The most distinctive residue of this site is a phenylalanine held in a loop, with a lysine on one side and a proline on the other. Its aromatic ring is a broad, greasy surface in a neighborhood that is otherwise rich in charge. The protein that carries it is a corrinoid adenosyltransferase from a bacterium of the candidate phyla, and the sequence used may be only one domain of it. Enzymes of this family transfer an adenosyl group from ATP to a corrinoid such as cobalamin. The binder is a minibinder of 65 residues. Every structure and every binding effect described here was computed with a model that judged the interface; none was measured.

Target sequence: MKTTFYTGVGDKGISNTGKKQFAKDDPIFMLLGSLDECTSWLGLAKVTASGDSKMKRIGNWLLALQEMMFIAQAEVATIAFDYGKYEDKIRKFPFIKENHTHDCEEMIGKIDQELPMLRSFILPGGCELAAQCDIARTIARKAERYAVITTRTVKFSAELLAFLNRLSSALFALGRYANFLKGIAEEHPRY

Starting binder sequence: MDINNLSDEELDMLFTAIYWASRAILHGYTLEDLEEMLRNAESPKDRELTKLAIKVFKFMKEQIK

Modelled complex:
Amino acid sequence: MKTTFYTGVGDKGISNTGKKQFAKDDPIFMLLGSLDECTSWLGLAKVTASGDSKMKRIGNWLLALQEMMFIAQAEVATIAFDYGKYEDKIRKFPFIKENHTHDCEEMIGKIDQELPMLRSFILPGGCELAAQCDIARTIARKAERYAVITTRTVKFSAELLAFLNRLSSALFALGRYANFLKGIAEEHPRY
Amino acid sequence: MDINNLSDEELDMLFTAIYWASRAILHGYTLEDLEEMLRNAESPKDRELTKLAIKVFKFMKEQIK
């Protein structure tokens, strides 16, 4: 795949009526794969949450995040492929909006009201749900890095990028909250 | 499909079909796998969505080496 756009014509340049060609290892597929991996871990975390009545609120938030992940995955797939003359219409799709990021911020804010202030770094883990949220968070951060790489050749909206950034923060908060609800003390690195 | 003539509901269905087609590519589904899913679809709505996802899948596959 070329990383630059060509608009040449005729015998001197490029016949630019052809379709975009992706290699199977294009960063866009790493982005899509990482988003899919993240929401699959959210699915597992949701199952774990459903087995404990104390975690019902976290389970509901995990479902809301999966609904946003569906939108993000569809949006990335929509933006990445060349639709030619249909491009104006695909921009009307129900893409990620500012309210999705605000919903993540509301989750964080509600959790922060119940948690002690974080004074130092914490080790990932604790209860099973917290560990799963931490795994999902690292994958969300991996997806965000692939999104940044992909912006070199594909233009994503500011709203989508903001959501991907805030998703990892929401997952961090959910992991902390799971441990808090279980009464499990956060562990800190020594030194 | 003529995207210029789609209703809002049809645009939402197309957005969903794009999601499923992209996941089918990620998971290594073949066209035959998707056609079998179409043959086994139990509702008119599932059949319509699956037909659309197959069209989108073909369109995407043409852009991948």

The phenylalanine is the target's Phe93. In the starting complex, four residues of the binder's first helix, Leu11, Leu14, Phe15 and Ile18, packed against it. Further along that helix, Tyr19 lay on the target's Phe70, Gln73 and Ala74, Leu26 met Leu32 and Gly33, and Arg23 and His27 both bonded to Asp36, Arg23 through a salt bridge. The binder's third helix and C-terminal tail covered a second patch, formed by the target's Gln21, Phe22, Phe29, Phe81, Asp82 and Tyr83.

The first variant carried three substitutions: aspartate in place of Asn4, lysine in place of Leu11 and lysine in place of Phe59. In the parent sequence, Asn4, in the N-terminal loop, lay against the target's Lys89, Leu11 against Phe93, and Phe59, on the third helix, against Asp82 and Tyr83. The variant ranked level with its parent, which was kept. Asp4 and Lys11 held their predecessors' contacts, while Lys59 had no lasting one. Perhaps the aromatic ring at 59 had been contributing little.

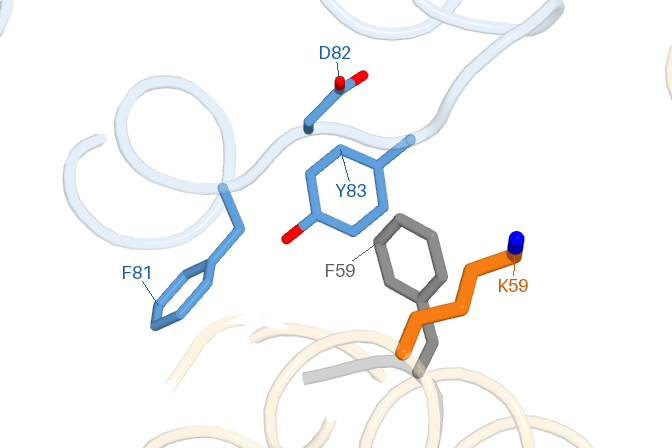
Lysine in place of Phe59, with the target's Phe81, Asp82 and Tyr83; the old side chain is gray, the new one orange and the target blue. In every panel, a dashed line is a polar contact in that particular model; the text follows the consensus of the predictions, so the two can differ.

The next variant changed the end of the binder: glutamine in place of Lys55, arginine in place of Gln63 and glutamine in place of Lys65. Lys55 had touched nothing steadily. Gln63 had packed on the target's Phe81 and bonded to the backbone of Asp82, and Lys65 had packed on Gln21 and Phe22; both also paired backbone to backbone with Phe22. The variant was predicted to bind better, and it became the parent sequence. Gln55 now reached the target's Thr4 and Phe5, with a hydrogen bond to the backbone of Phe5. Arg63 and Gln65 kept their backbone pairing, though the side-chain bond to Asp82 was gone. The three changes came together, so none can be credited alone.

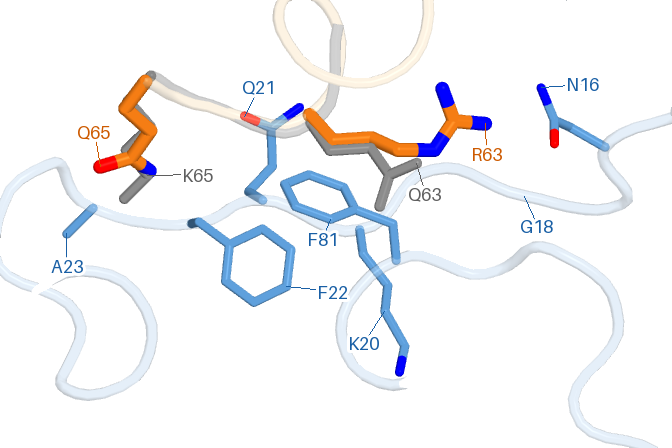
Arginine in place of Gln63 and glutamine in place of Lys65, near the target's Lys20, Gln21, Phe22 and Phe81, with the old binder laid onto the new pose.

Asparagine then replaced Glu10, a first-helix residue with no steady contact. The substitution was predicted to be tolerated, with no gain, and the parent stayed. Asn10 touched nothing either, which probably explains the small effect, although the modelled pose moved and contacts to the target's Lys89 and Phe5 elsewhere were lost.

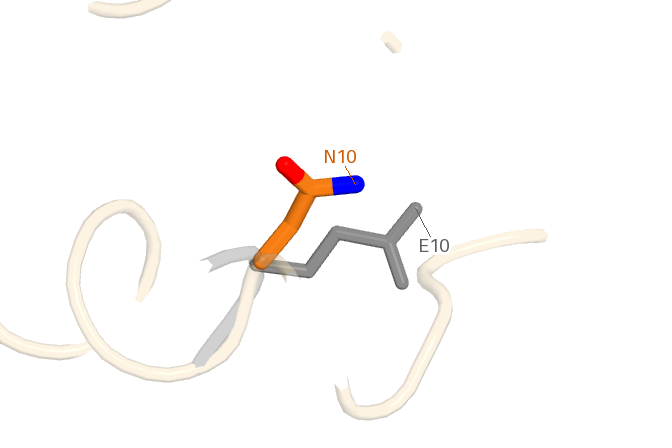
Asparagine in place of Glu10, with the old binder laid onto the new pose and no target residue close enough to be drawn.

Aspartate in place of Asn4 was next tried by itself. Asn4 still rested on the target's Lys89, where a negative charge might seem welcome. Yet the variant ranked about equal to the parent sequence, which was retained. Asp4 only grazed Tyr86 and Lys89 and formed no salt bridge, so the added charge probably found no firm partner.

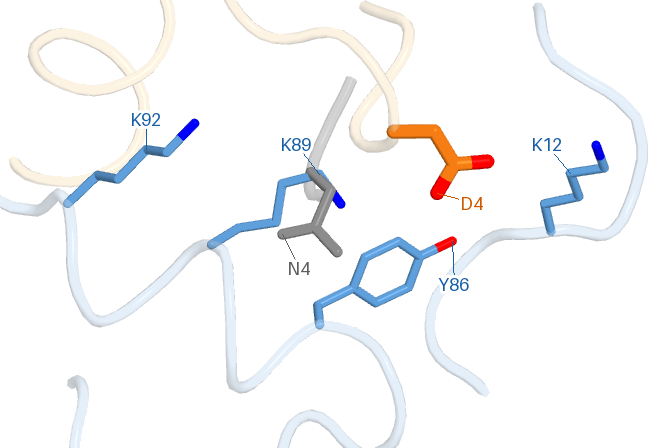
Aspartate in place of Asn4, with the target's Lys12, Tyr86, Lys89 and Lys92.

Another variant combined arginine in place of Asn5, alanine in place of Met60 and threonine in place of Ile64. Asn5 had no steady contact, Met60 packed on the target's Phe81, and Ile64, in the tail, packed on Phe29 and Phe81. This variant ranked lower, and the parent remained. Arg5 found no partner, Ala60 still touched Phe81, and Thr64 kept Phe29 but lost Phe81. Trimming two greasy side chains beside two phenylalanines may have cost packing, but the trial does not separate the three changes.

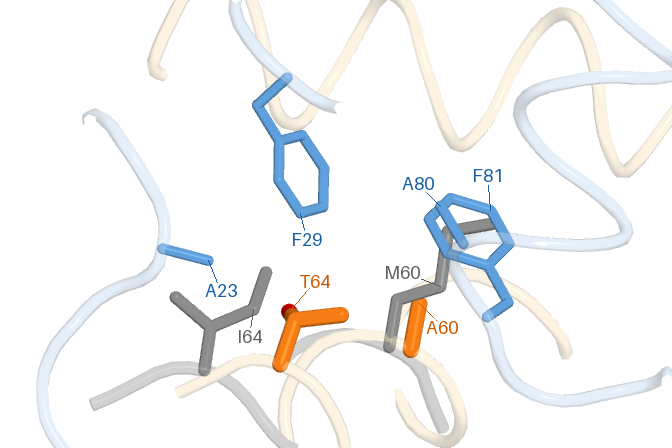
Threonine in place of Ile64 and alanine in place of Met60, near the target's Phe29 and Phe81, with the old binder laid onto the new pose.

Three more substitutions followed together: tryptophan in place of Asn4, aspartate in place of Glu10 and tyrosine in place of Phe59. Asn4 touched the target's Lys89, Glu10 nothing, and Phe59 Tyr83. Affinity was expected to be essentially unchanged, so nothing was carried forward. Trp4 packed on Tyr83 and Tyr86, and its backbone bonded to Tyr86; Tyr59 stayed on Tyr83 and added a hydrogen bond to the backbone of Asp82. The losses of Ile3 on Lys89 and of contacts to Phe5 may have offset these gains.

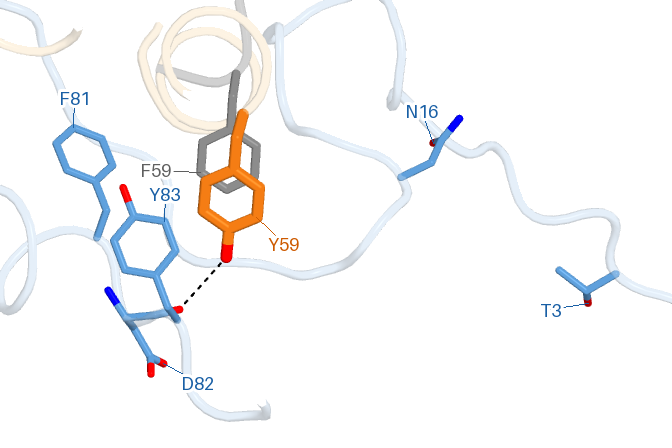
Tyrosine in place of Phe59, with the target's Phe81, Asp82 and Tyr83.

Leucine in place of Phe15 was a single substitution at the middle of the first helix. Phe15 had packed on the target's Ile71, Ala74, Glu75, Phe93, Pro94 and Phe95. The change was predicted to be severely damaging, and the parent stayed as it was. Leu15 kept only Ala74, Pro94 and Phe95. Leucine is greasy too, so the likely shortfall was size and aromaticity: it is smaller, and it has no ring to set against Phe93.

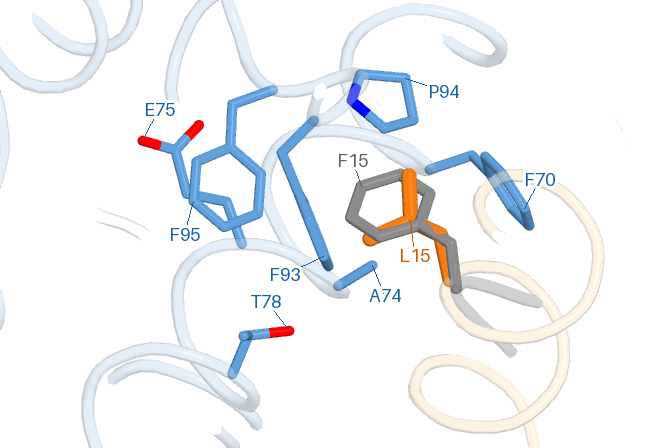
Leucine in place of Phe15, with the target's Ala74, Phe93, Pro94 and Phe95.

At position 55, leucine replaced the glutamine that touched Thr4 and Phe5 and bonded to the backbone of Phe5. The variant came out even with the parent sequence, which was kept. Leu55 had no steady contact at all, so the glutamine's bond was probably worth little by itself.

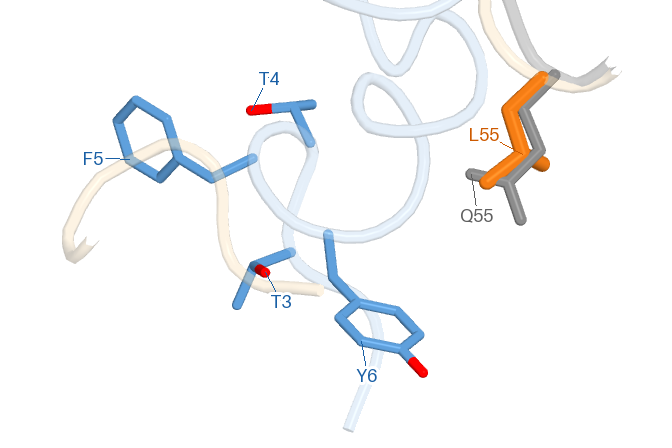
Leucine in place of Gln55, with the target's Thr3, Thr4, Phe5 and Tyr6.

A further triple variant had tyrosine in place of Leu11, valine in place of Gln55 and histidine in place of Arg63. Leu11 lay on the target's Lys92 and Phe93, Gln55 held Phe5, and Arg63 packed on Phe81 while pairing with the backbone of Phe22. These substitutions were expected to hurt, and none was adopted. Tyr11 gained Lys89, Val55 touched nothing steadily, and His63 kept the backbone pairing but lost Phe81. Because leucine at 55 had been tolerated, suspicion falls more on the other two, without deciding between them.

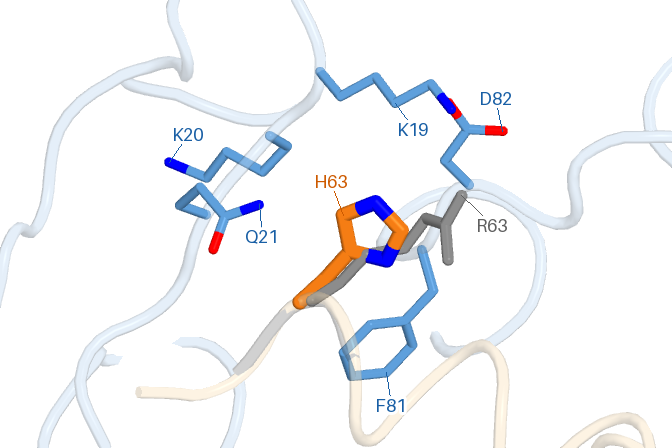
Histidine in place of Arg63, near the target's Lys19, Lys20, Phe81 and Asp82, with the old binder laid onto the new pose.

Position 63 changed again when isoleucine replaced Met1, threonine replaced Leu52 and glutamine replaced Arg63. Met1 had no steady contact, Leu52 packed on the target's Phe5, and Arg63 lay on Phe81. The prediction was neutral, and the parent sequence stood. Thr52 lost Phe5, but Gln63 kept the backbone pairing, packed on Phe22 and Phe81, and bonded to the backbone of Phe81. Glutamine, being polar and flexible, may serve this spot nearly as well as arginine.

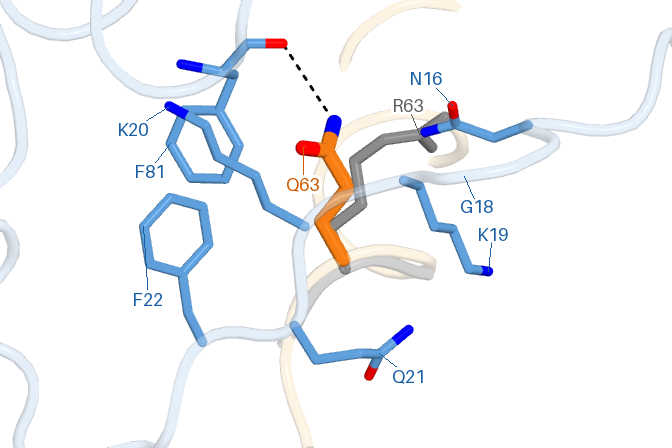
Glutamine in place of Arg63, with the target's Lys19, Lys20, Phe22 and Phe81.

Tyrosine in place of Gln65 came alone. Gln65 paired with the backbone of the target's Phe22 and packed on Ala23. The variant ranked neither clearly higher nor lower, so the parent was unchanged. Tyr65 packed on Lys20, Phe22 and Ala23, and its backbone paired with both Phe22 and Lys24. The extra contacts may have been balanced by the loss, as the pose moved, of Gln55 and Leu14 from Phe5.

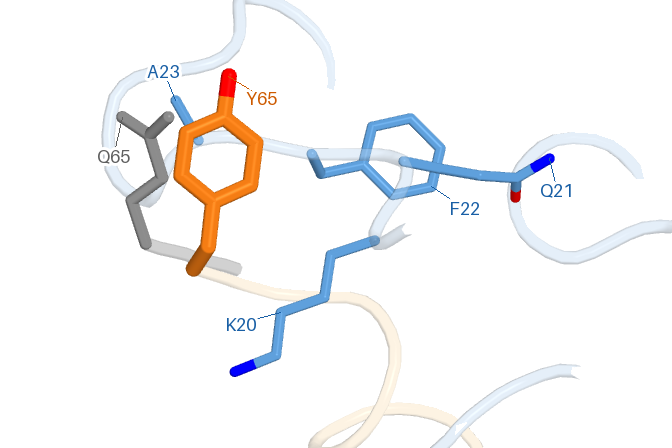
Tyrosine in place of Gln65, with the target's Lys20, Gln21, Phe22 and Ala23.

Next came glutamine in place of Ile3, glutamine in place of Val56 and arginine in place of Lys58. Ile3 packed on the target's Lys89, Val56 on Phe5, and Lys58 on nothing steadily. Together they were predicted to be tolerated, but brought no advance, and the parent was retained. Gln3 made only slight contact with Tyr86 and Lys89, Gln56 turned to Tyr83 with packing and a hydrogen bond, and Arg58 remained unengaged. The new polar contact may have made up for the lost contacts to Phe5.

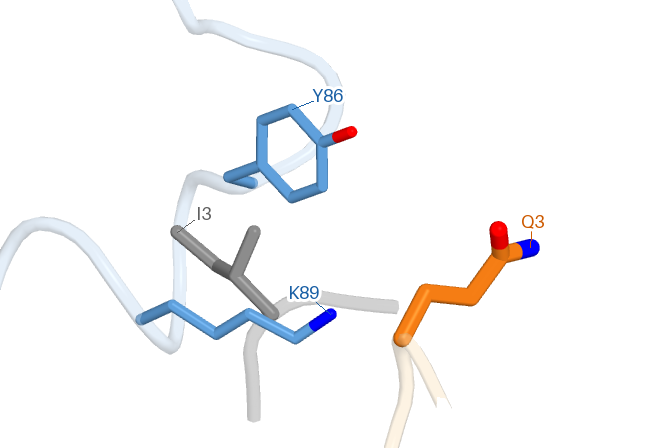
Glutamine in place of Ile3, near the target's Tyr86 and Lys89, with the old binder laid onto the new pose.

The following variant held isoleucine in place of Leu6, aspartate in place of Val56 and asparagine in place of Met60. Leu6 had no steady contact, Val56 packed on the target's Phe5, and Met60 on Phe81. No real change in affinity was expected, and the parent sequence stayed. Asp56 formed a salt bridge with Lys85, while Asn60 still touched Phe81. Opposite charges explain the bridge; its benefit may have been spent on the packing lost at Phe5 and between Arg63 and Phe81.

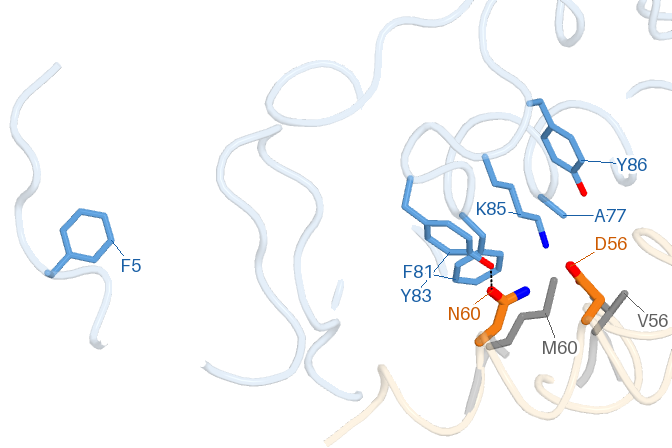
Asparagine in place of Met60 and aspartate in place of Val56, with the target's Phe5, Phe81, Tyr83 and Lys85.

Phenylalanine in place of Leu6, glutamine in place of Met60 and valine in place of Gln65 were then combined. Leu6 was unengaged, Met60 packed on the target's Phe81, and Gln65 paired with the backbone of Phe22. The combination was predicted to bind worse and was set aside. Phe6 only brushed Lys89, Gln60 kept Phe81, and Val65 packed on Gln21 but lost the pairing with Phe22. That lost pairing is a plausible cause, though not an isolated one.

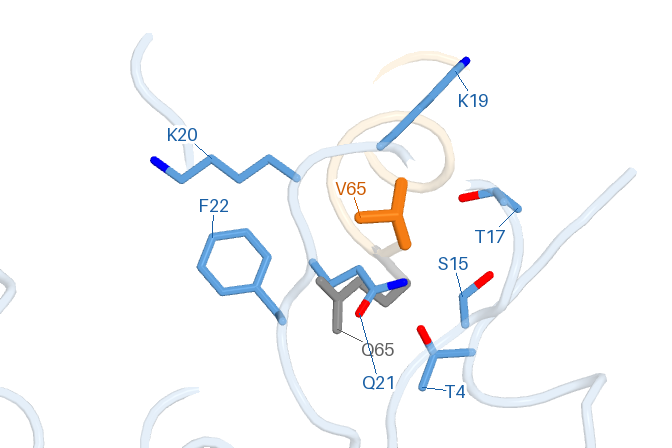
Valine in place of Gln65, near the target's Lys20, Gln21 and Phe22, with the old binder laid onto the new pose.

Glutamine in place of Leu14 tested the first helix once more. Leu14 packed on the target's Phe5 and Phe93. The substitution left the ranking about where it was, and the parent kept its leucine. Gln14 stayed on Phe93 and exchanged Phe5 for Tyr6, which suggests that the edge of this aromatic patch can accept a polar side chain.

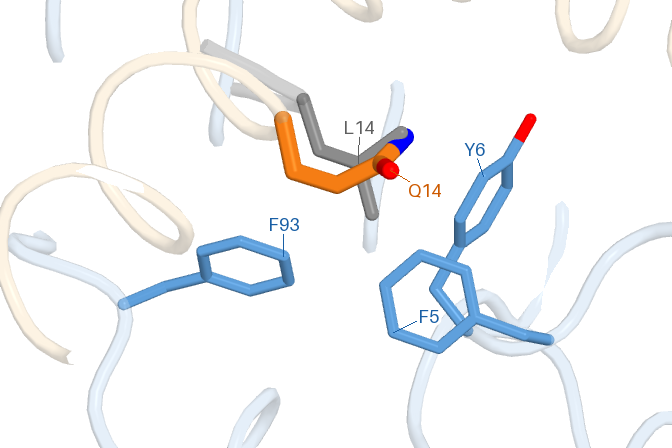
Glutamine in place of Leu14, with the target's Phe5, Tyr6 and Phe93.

Glutamate in place of Phe59 was again a single change on the third helix, where Phe59 packed on the target's Tyr83. It was expected to enhance affinity, and the variant became the new parent sequence. Glu59 formed a hydrogen bond to Tyr83, something phenylalanine's side chain cannot do. The pose also moved, bringing Leu11 onto Tyr86 and Arg91 and Leu14 onto Tyr86, so the new bond may be only part of the reason.

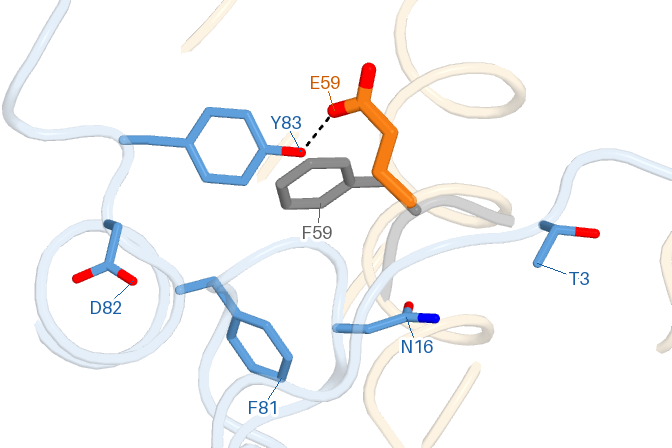
Glutamate in place of Phe59, with the target's Phe81, Asp82 and Tyr83.

That last parent was the best design overall, and it ranked far higher than the starting binder. It differed at four positions, with Gln55, Glu59, Arg63 and Gln65.

Best design sequence: MDINNLSDEELDMLFTAIYWASRAILHGYTLEDLEEMLRNAESPKDRELTKLAIQVFKEMKERIQ

In its modelled complex, Arg63 formed a salt bridge with the target's Asp82 and bonded to the backbones of Lys20 and Phe81, while Gln55 had no listed contact.

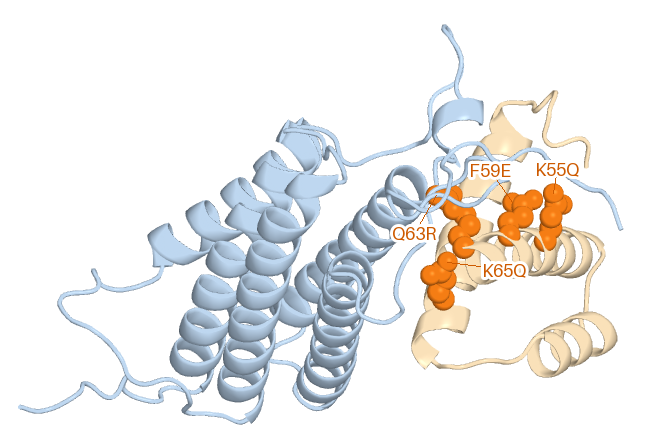
The whole final complex, with the target pale blue, the binder pale orange and the side chains that differ from the start shown as orange spheres.

What the predictions favored was a binder that filled the aromatic patch around Phe93 and met the polar groups beside it. Position 15 had the clearest demand: a large aromatic side chain, since even leucine was costly there. Its neighbors were more forgiving. Position 14 accepted glutamine, and position 11 accepted lysine within a neutral combination, whereas tyrosine at 11 appeared only in a losing one. At 59, glutamate beside Tyr83 was favored over phenylalanine, while lysine and tyrosine brought no gain in mixed variants. At 63, arginine or glutamine looked suitable and histidine doubtful. At 65, glutamine and tyrosine both kept the backbone pairing with Phe22; valine lost it, in a variant that ranked lower. Ile64 is best left greasy, though the evidence against threonine came from a combination. Arg23 and His27 at Asp36, and Ile18, Tyr19 and Leu26 along the first helix, were never varied, so their value is inferred from contacts alone. The main things to avoid are shrinking the ring at 15 and assuming that any new contact is a gain: a salt bridge to Lys85 and added packing at 4 and 65 all left the predicted ranking about level.